# Designing a minibinder for an ASCH domain-containing protein

Target: MKFTAMKILTLIIKQKWFDAILSGEKTVETREVRPTNTKYISYRDNNTGKVYKKDSDVPESAWDSEKGVDTVINHYDAIQFWVGYEKNRPGALVEVKGVELVDVCDEETKEPIVYEHNGNEYTMTEIDYHLGKVIEKMNC

Starting binder: RYVREGFFFPAGSEASFGSVRFPDPDRPNPWISYYVVGDRVYVLAVAGDELYRFEAPAADFRPPADAAELDALLAEHDRRRR

Modelled complex:
């Protein structure tokens, strides 16, 4: 029998939003997905099945291949929130019920907002973590 | 003004996605985002100021290669909705 550890995403959050999570008033945590932030998505070379954290780490041959490269959503079972960086900072481990991957679009044209990074065009994308039970609290 | 468009996936879902815009001199650039979860694909797309949101079997879906293929995909879906 194999035992699989829980996958945990660690996020820093301000006290106000942390308190709202604990009270149940805040049930969704939203973060911006950018090429420079490797927490939320990864890139799969469809020829080898190998997964890379950065788009720049993927071999150019994979980008040029017929099978190409897929973007995959990193899986997390829970989020470990911390308020700040101090040694005895408040924290909470919170269940993830699901995720929503969202494009931010112009209301009239419906076109996604775009920006450039390293000569590549990206859509402005957000990830919504839908929160469940507070599993454990720290320094509260 | 901006709006948020996307899909929700329950915990434990393994999902991959792609997004493609097609340059078009005659209209705002049509685009498609698609999300593959299991044997289903979930589509969010825009052409001609219309927003389309639907799902299909992944086996029946191929990402469109150009704006004409996107229009054909959306026209077929639109016909089924009536």
């Amino acid at each position: 029998m194999k035992f699989t550890a829980m996958k945990i995403l660690t996020l820093i959050i301000k006290q106000k939003w942390f308190d709202a999570i604990l009270s149940g008033e805040k049930t969704v945590e939203t973060r911006e997905v950018r090429p420079t932030n490797t927490k939320y998505i990864s890139y799969r070379d469809n020829n080898t099945g190998k997964v890379y954290k950065k788009d720049s780490d993927v071999p150019e041959s994979a980008w040029d291949s017929e099978k190409g490269v897929d973007t995959v959503i990193n899986h997390y079972d829970a989020i470990q929130f911390w308020v700040g960086y101090e040694k005895n900072r408040p924290g909470a481990l919170v269940e993830v019920k699901g995720v929503e991957l969202v494009d931010v679009c112009d209301e009239e044209t419906k076109e996604p907002i775009v920006y450039e990074h390293n000569g590549n065009e990206y859509t402005m994308t957000e990830i919504d973590y839908h929160l469940g039970k507070v599993i454990e609290k720290m320094n509260c | 003004r901006y709006v948020r468009e996307g899909f929700f996936f329950p915990a434990g879902s393994e999902a991959s996605f792609g997004s493609v815009r097609f340059p078009d001199p005659d209209r705002p650039n049509p685009w498609i985002s698609y999300y593959v979860v299991g044997d289903r694909v979930y589509v969010l797309a825009v052409a001609g100021d219309e927003l389309y949101r639907f799902e299909a079997p992944a086996a029946d879906f191929r990402p469109p290669a150009d704006a004409a293929e996107l229009d054909a995909l959306l026209a077929e879906h639109d016909r089924r909705r009536r």

All structures and outcomes here come from a computational model and have not been verified by experiment.

## The first strand and its flanking loops

Q: What does R1H/F9M do to the starting binder?

A: Predicted affinity falls. R1 and F9 form backbone hydrogen bonds with target E107 and V99, and R1 also rests against E107. The model cannot place the variant reliably, so neither change can be singled out. The starting binder stays.

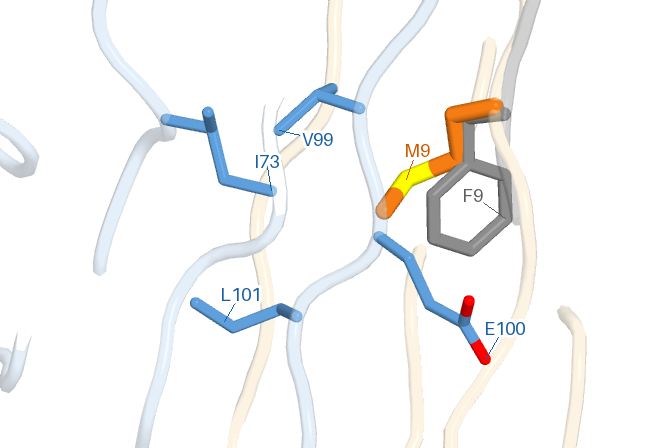
F9M near target I73, V99, E100 and L101, with the old side chain gray, the new one orange and target residues blue. The close-ups each come from a single predicted structure, whose polar contacts are dashed; the discussion ignores those that don't recur across predictions.

Q: How does E5K/F7H fare?

A: It is predicted to impair binding and is dropped. The original residues make backbone hydrogen bonds with target D103 and L101. The variant's position is uncertain, leaving the cause unknown.

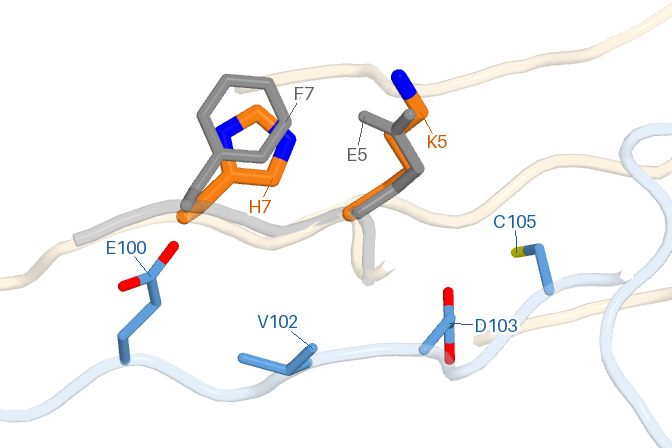
E5K/F7H with target E100, V102, D103 and C105.

Q: What happens with F8M, in the loop after the first strand?

A: The change is predicted to be neutral and is not kept. F8 lies against target G98, V99 and H130, whereas methionine touches E100 and H130. A flexible hydrophobic chain apparently substitutes for the ring.

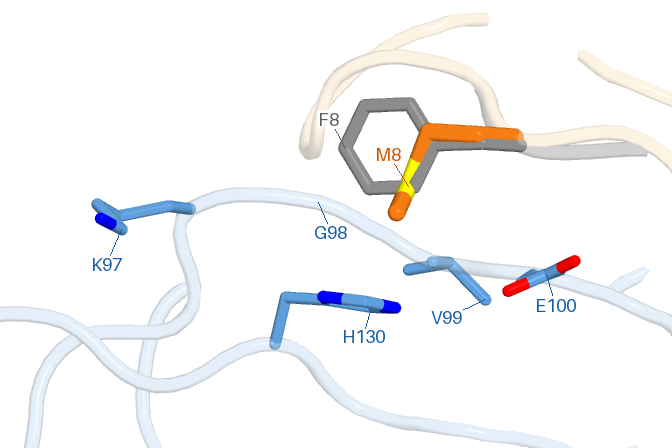
F8M beside target K97, G98, V99, E100 and H130.

Q: And E5A on its own?

A: Predicted affinity is essentially unchanged, so E5 stays. Alanine keeps the backbone hydrogen bond to target D103, suggesting that the main chain matters more here than the acidic group.

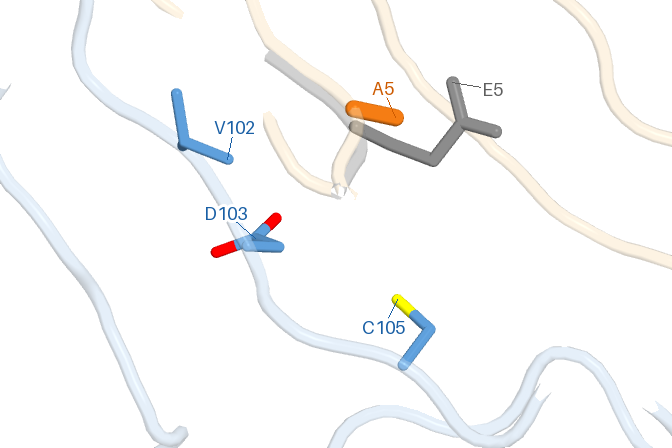
E5A with target V102, D103 and C105.

## Around target D103 and the neighbouring strands

Q: What is the effect of S33R, in the binder's third strand?

A: It is predicted to stabilize the complex and becomes the best design so far. Serine hydrogen-bonds to target D103. Arginine forms a salt bridge with that acid and also hydrogen-bonds to target T123, so both charge and reach probably help.

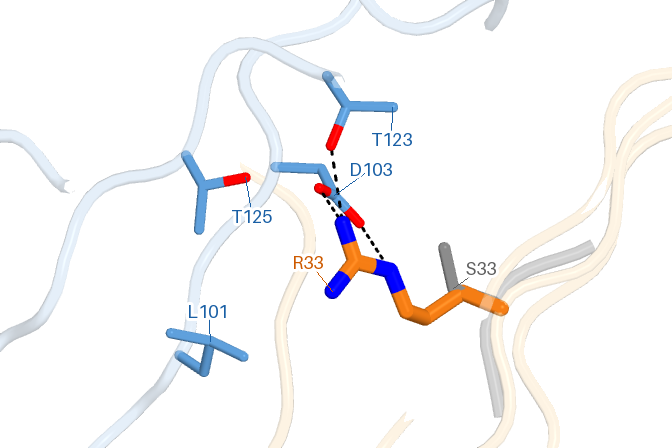
S33R among target L101, D103, T123 and T125.

Q: With R33 in place, what do the loop changes A11G/P28L do?

A: Predicted binding is weaker, and both are discarded. Glycine keeps the backbone bond to target K97 but loses alanine's packing there. Leucine retains proline's contact with target T109 but not E111, and binder R21 loses its salt bridge to E111. Both changes could also make the loops more flexible.

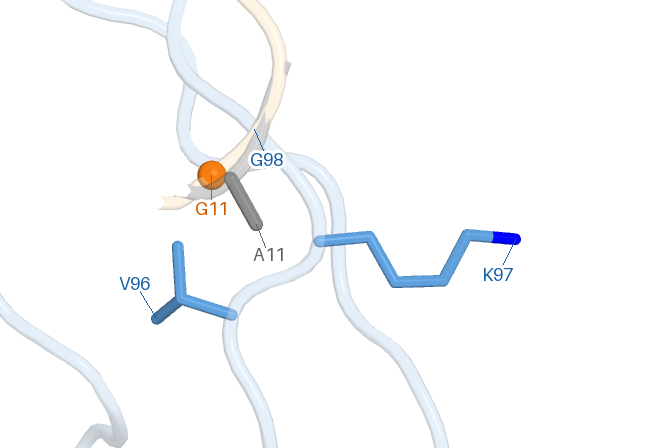
A11G next to target V96, K97 and G98.

Q: How does Y2M/R33K compare with the best design so far?

A: The pair is predicted to be deleterious and is set aside. Methionine keeps tyrosine's contacts with target V104 and I113 but loses C105. Lysine preserves the salt bridge to target D103 without the hydrogen bond to T123. Either loss could be responsible.

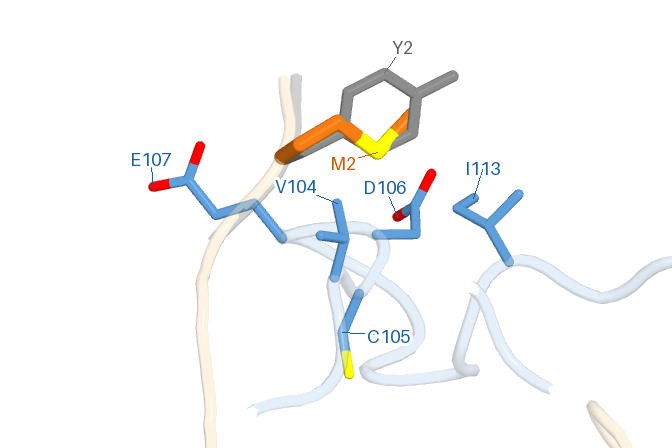
Y2M with target V104, C105, D106, E107 and I113.

Q: What follows from G6H, just past the first strand?

A: Predicted affinity falls sharply, so glycine stays. G6 only grazes target E100, L101 and V102, and the variant has no dependable modelled placement. The loop may need glycine's small size or its access to unusual backbone angles.

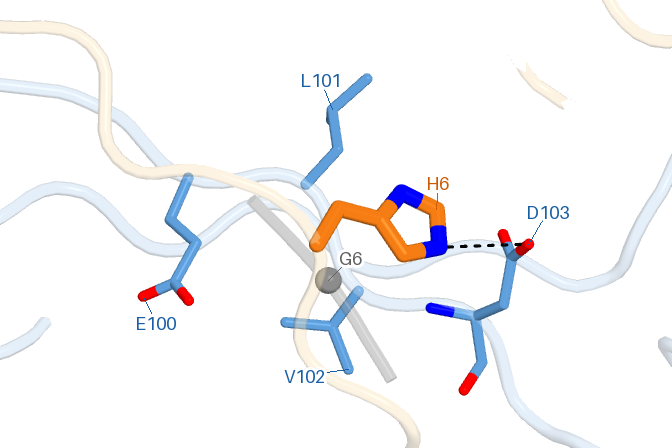
G6H near target E100, L101, V102 and D103.

Q: What about Y2F/R33Q?

A: It is predicted to destabilize the complex greatly and is rejected. Phenylalanine lacks the hydroxyl of Y2, which sits against target V104, C105 and I113. Uncharged glutamine cannot replace the salt bridge from R33 to target D103. That loss is a plausible cause, but the variant's placement is uncertain and the changes are not separated.

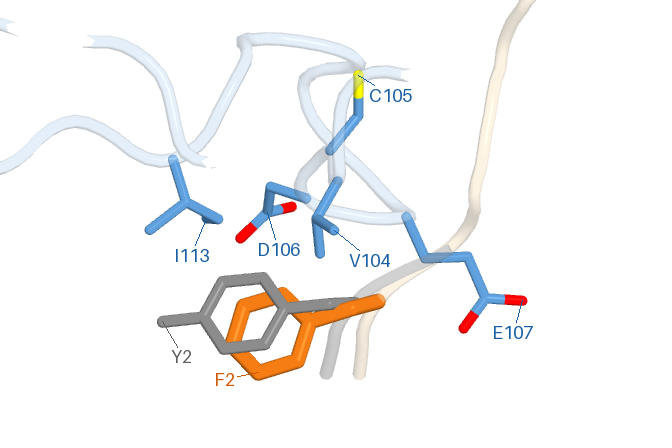
Y2F beside target V104, C105, D106, E107 and I113.

## The binder's loops and second strand

Q: Does A15R/N29Y alter predicted binding?

A: Predicted binding stays about the same, and the pair is not adopted. Arginine keeps the backbone bond to target I73 and adds packing there, while tyrosine loses asparagine's backbone bond to target E111. Binder Y34 gains a hydrogen bond to target D70, but binder A11 loses hold of K97. These shifts may cancel.

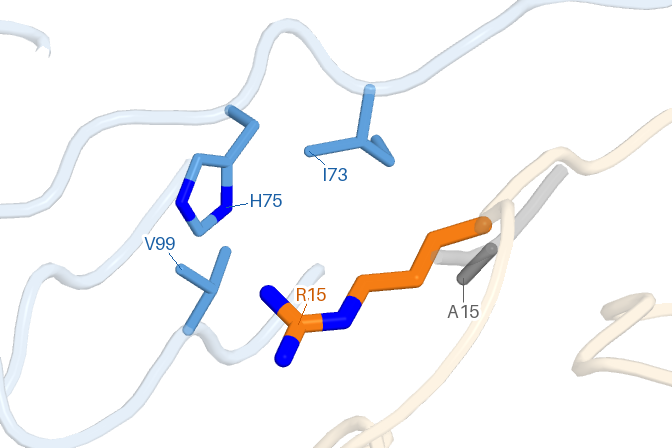
A15R with target I73, H75 and V99.

Q: How does the binder respond to G6F/R21Y?

A: Predicted binding is much weaker, and neither change is kept. The pair puts a ring at the glycine and removes the charge behind R21's salt bridges to target E111 and E121. No reliable complex emerges, though G6H suggests that replacing glycine could be enough to explain the drop.

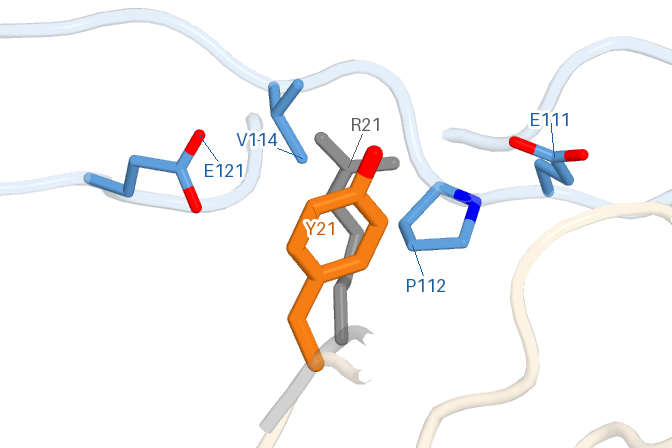
R21Y near target E111, P112, V114 and E121.

Q: What does the charge reversal D49R do?

A: Predicted affinity rises substantially, giving a new best design so far. Aspartate only brushes target E108, T109 and K110, whereas arginine settles against T109. That contact hardly explains so large a gain. No new salt bridge appears, but a positive charge may better suit this largely acidic target loop.

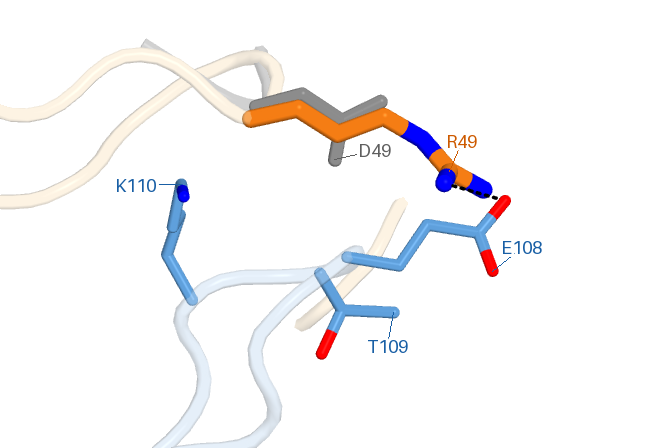
D49R facing target E108, T109 and K110.

Q: On the design carrying R33 and R49, how does G6I/Y35L fare?

A: It is predicted to impair binding severely and is dropped. Y35 lies against target L101 and hydrogen-bonds to its backbone, a bond that leucine's side chain cannot make. As with the other G6 replacements, the model finds no trustworthy arrangement, so the cost of Y35L itself is unknown.

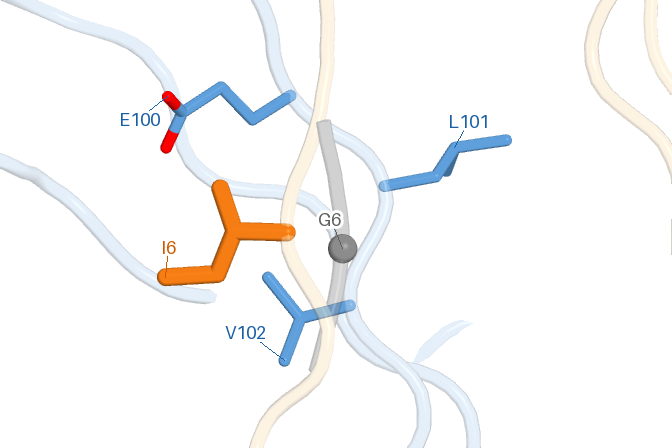
G6I alongside target E100, L101 and V102.

Q: What is the result of R49V?

A: Predicted affinity falls, so R49 remains. Valine gives up the packing against target T109 and, like aspartate, scarcely reaches that loop. Arginine's length, its charge or both seem to matter, beyond simply removing the acid.

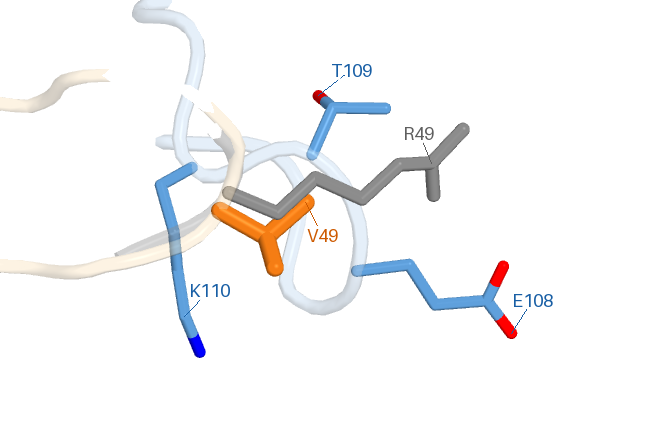
R49V facing target E108, T109 and K110.

## Along target L101 to E111, and at I73

Q: What does V3L/E5A do in the first strand?

A: The pair is predicted to be beneficial and joins the best design so far. Both positions keep their backbone bonds, to target C105 and D103. Leucine retains valine's contacts with target C105 and E107 and extends to K110, while alanine gives up glutamate's contact with C105. E5A was neutral in an earlier design, which points to leucine without proving it.

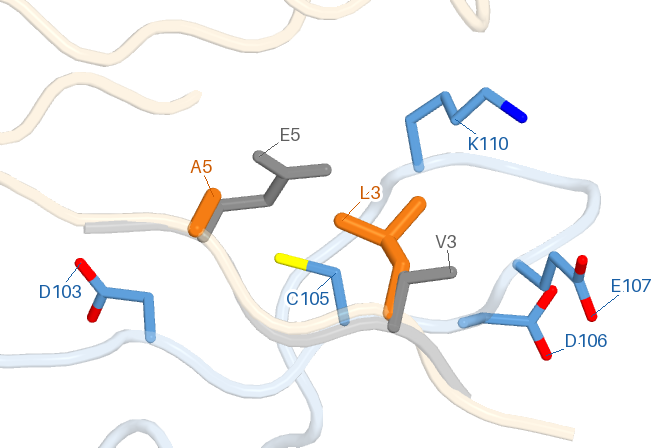
V3L/E5A with target D103, C105, D106, E107 and K110.

Q: From there, what happens with L3Y/F9E?

A: Predicted affinity drops steeply, and the pair is discarded. Tyrosine adds contact with target D106 and a hydrogen bond to the K110 backbone. Glutamate keeps the backbone bond to target V99 and leans against it, but loses phenylalanine's contact with I73. Binder A15 also loses its backbone bond to I73. A charge on this hydrophobic patch may be the problem, though tyrosine could contribute.

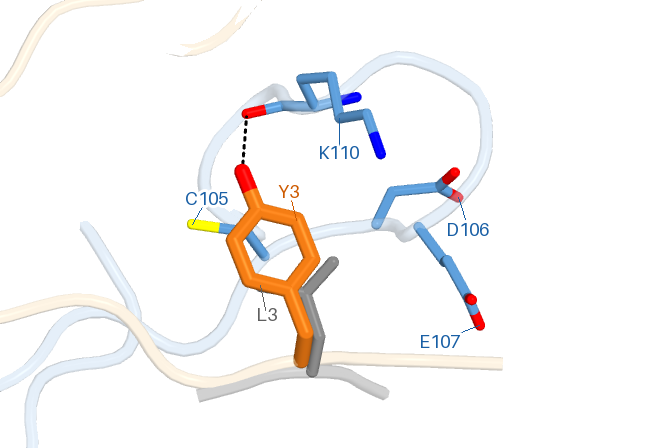
L3Y near target C105, D106, E107 and K110.

Q: How does Y35K, in the third strand, fare?

A: It is predicted to destabilize the complex, so tyrosine stays. Lysine makes no lasting contact with the target, losing both the packing and the hydrogen bond at L101. Binder F17 also loses touch with target I41 and I73, suggesting that Y35 supports the neighbouring hydrophobic cluster.

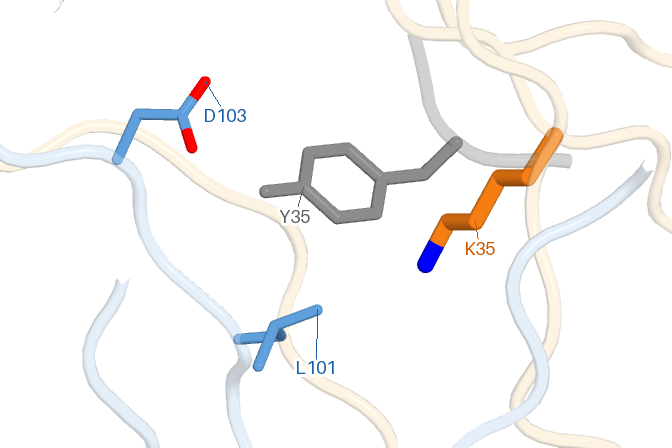
Y35K beside target L101 and D103.

Q: What do the loop changes A15V/N29G do?

A: They are predicted to improve binding and are kept. Valine preserves the backbone bond to target I73 and adds hydrophobic contact with it. N29 has little contact with target E111 in the preceding best design, whereas glycine makes a backbone hydrogen bond there. Binder F17 gains target V72, while F9 loses I73. Either change may account for the gain.

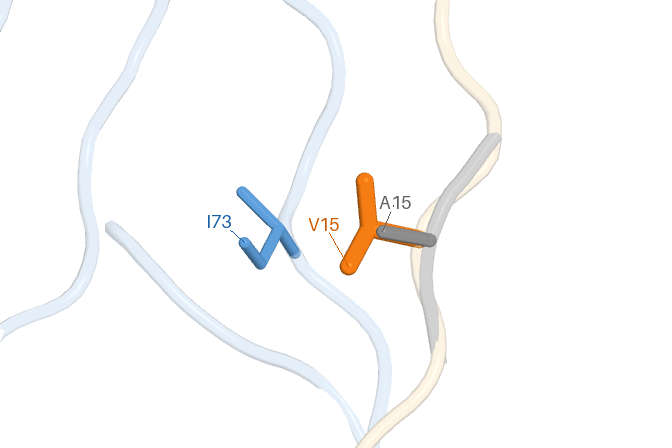
A15V next to target I73.

## What the target wants from a binder

The best design overall carries V3L/E5A/A15V/N29G/S33R/D49R. Its interface is modelled confidently, and its predicted binding is far stronger than the starting binder's.

Final binder: RYLRAGFFFPAGSEVSFGSVRFPDPDRPGPWIRYYVVGDRVYVLAVAGRELYRFEAPAADFRPPADAAELDALLAEHDRRRR

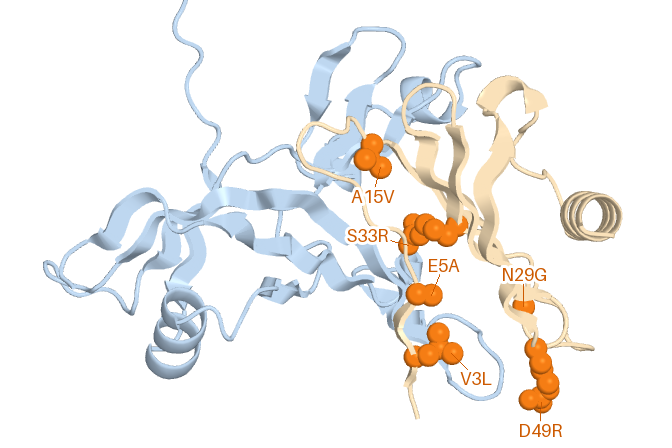
The final complex, with the target pale blue, the binder pale orange and side chains that differ from the start as orange spheres.

The predictions favor an interface built on backbone hydrogen bonds: binder positions 1, 3, 5, 9 and 11 pair with target E107, C105, D103, V99 and K97, and positions 15 and 17 with I73 and T71.

Around these bonds they favor hydrophobic side chains: binder Y2 against target V104 and I113, L3 reaching K110, V15 on I73, and F17 among I41, I73 and L101. Position 35 suits tyrosine, which offers target L101 both a ring and a hydrogen bond. Position 5 tolerates alanine, and position 8 methionine.

Arginine is favored near the target's acids, with binder R33 spanning D103 and T123, and R49 against T109 in the acidic loop. Binder R4 and R21 retain salt bridges, the former to target E126 and D128 and the latter to E121.

The predictions argue against bulky replacements for G6, lysine at 35, and aspartate or valine at 49. Glutamate at 9 and replacements for R21 or R33 also look risky, although these were tested only alongside other changes.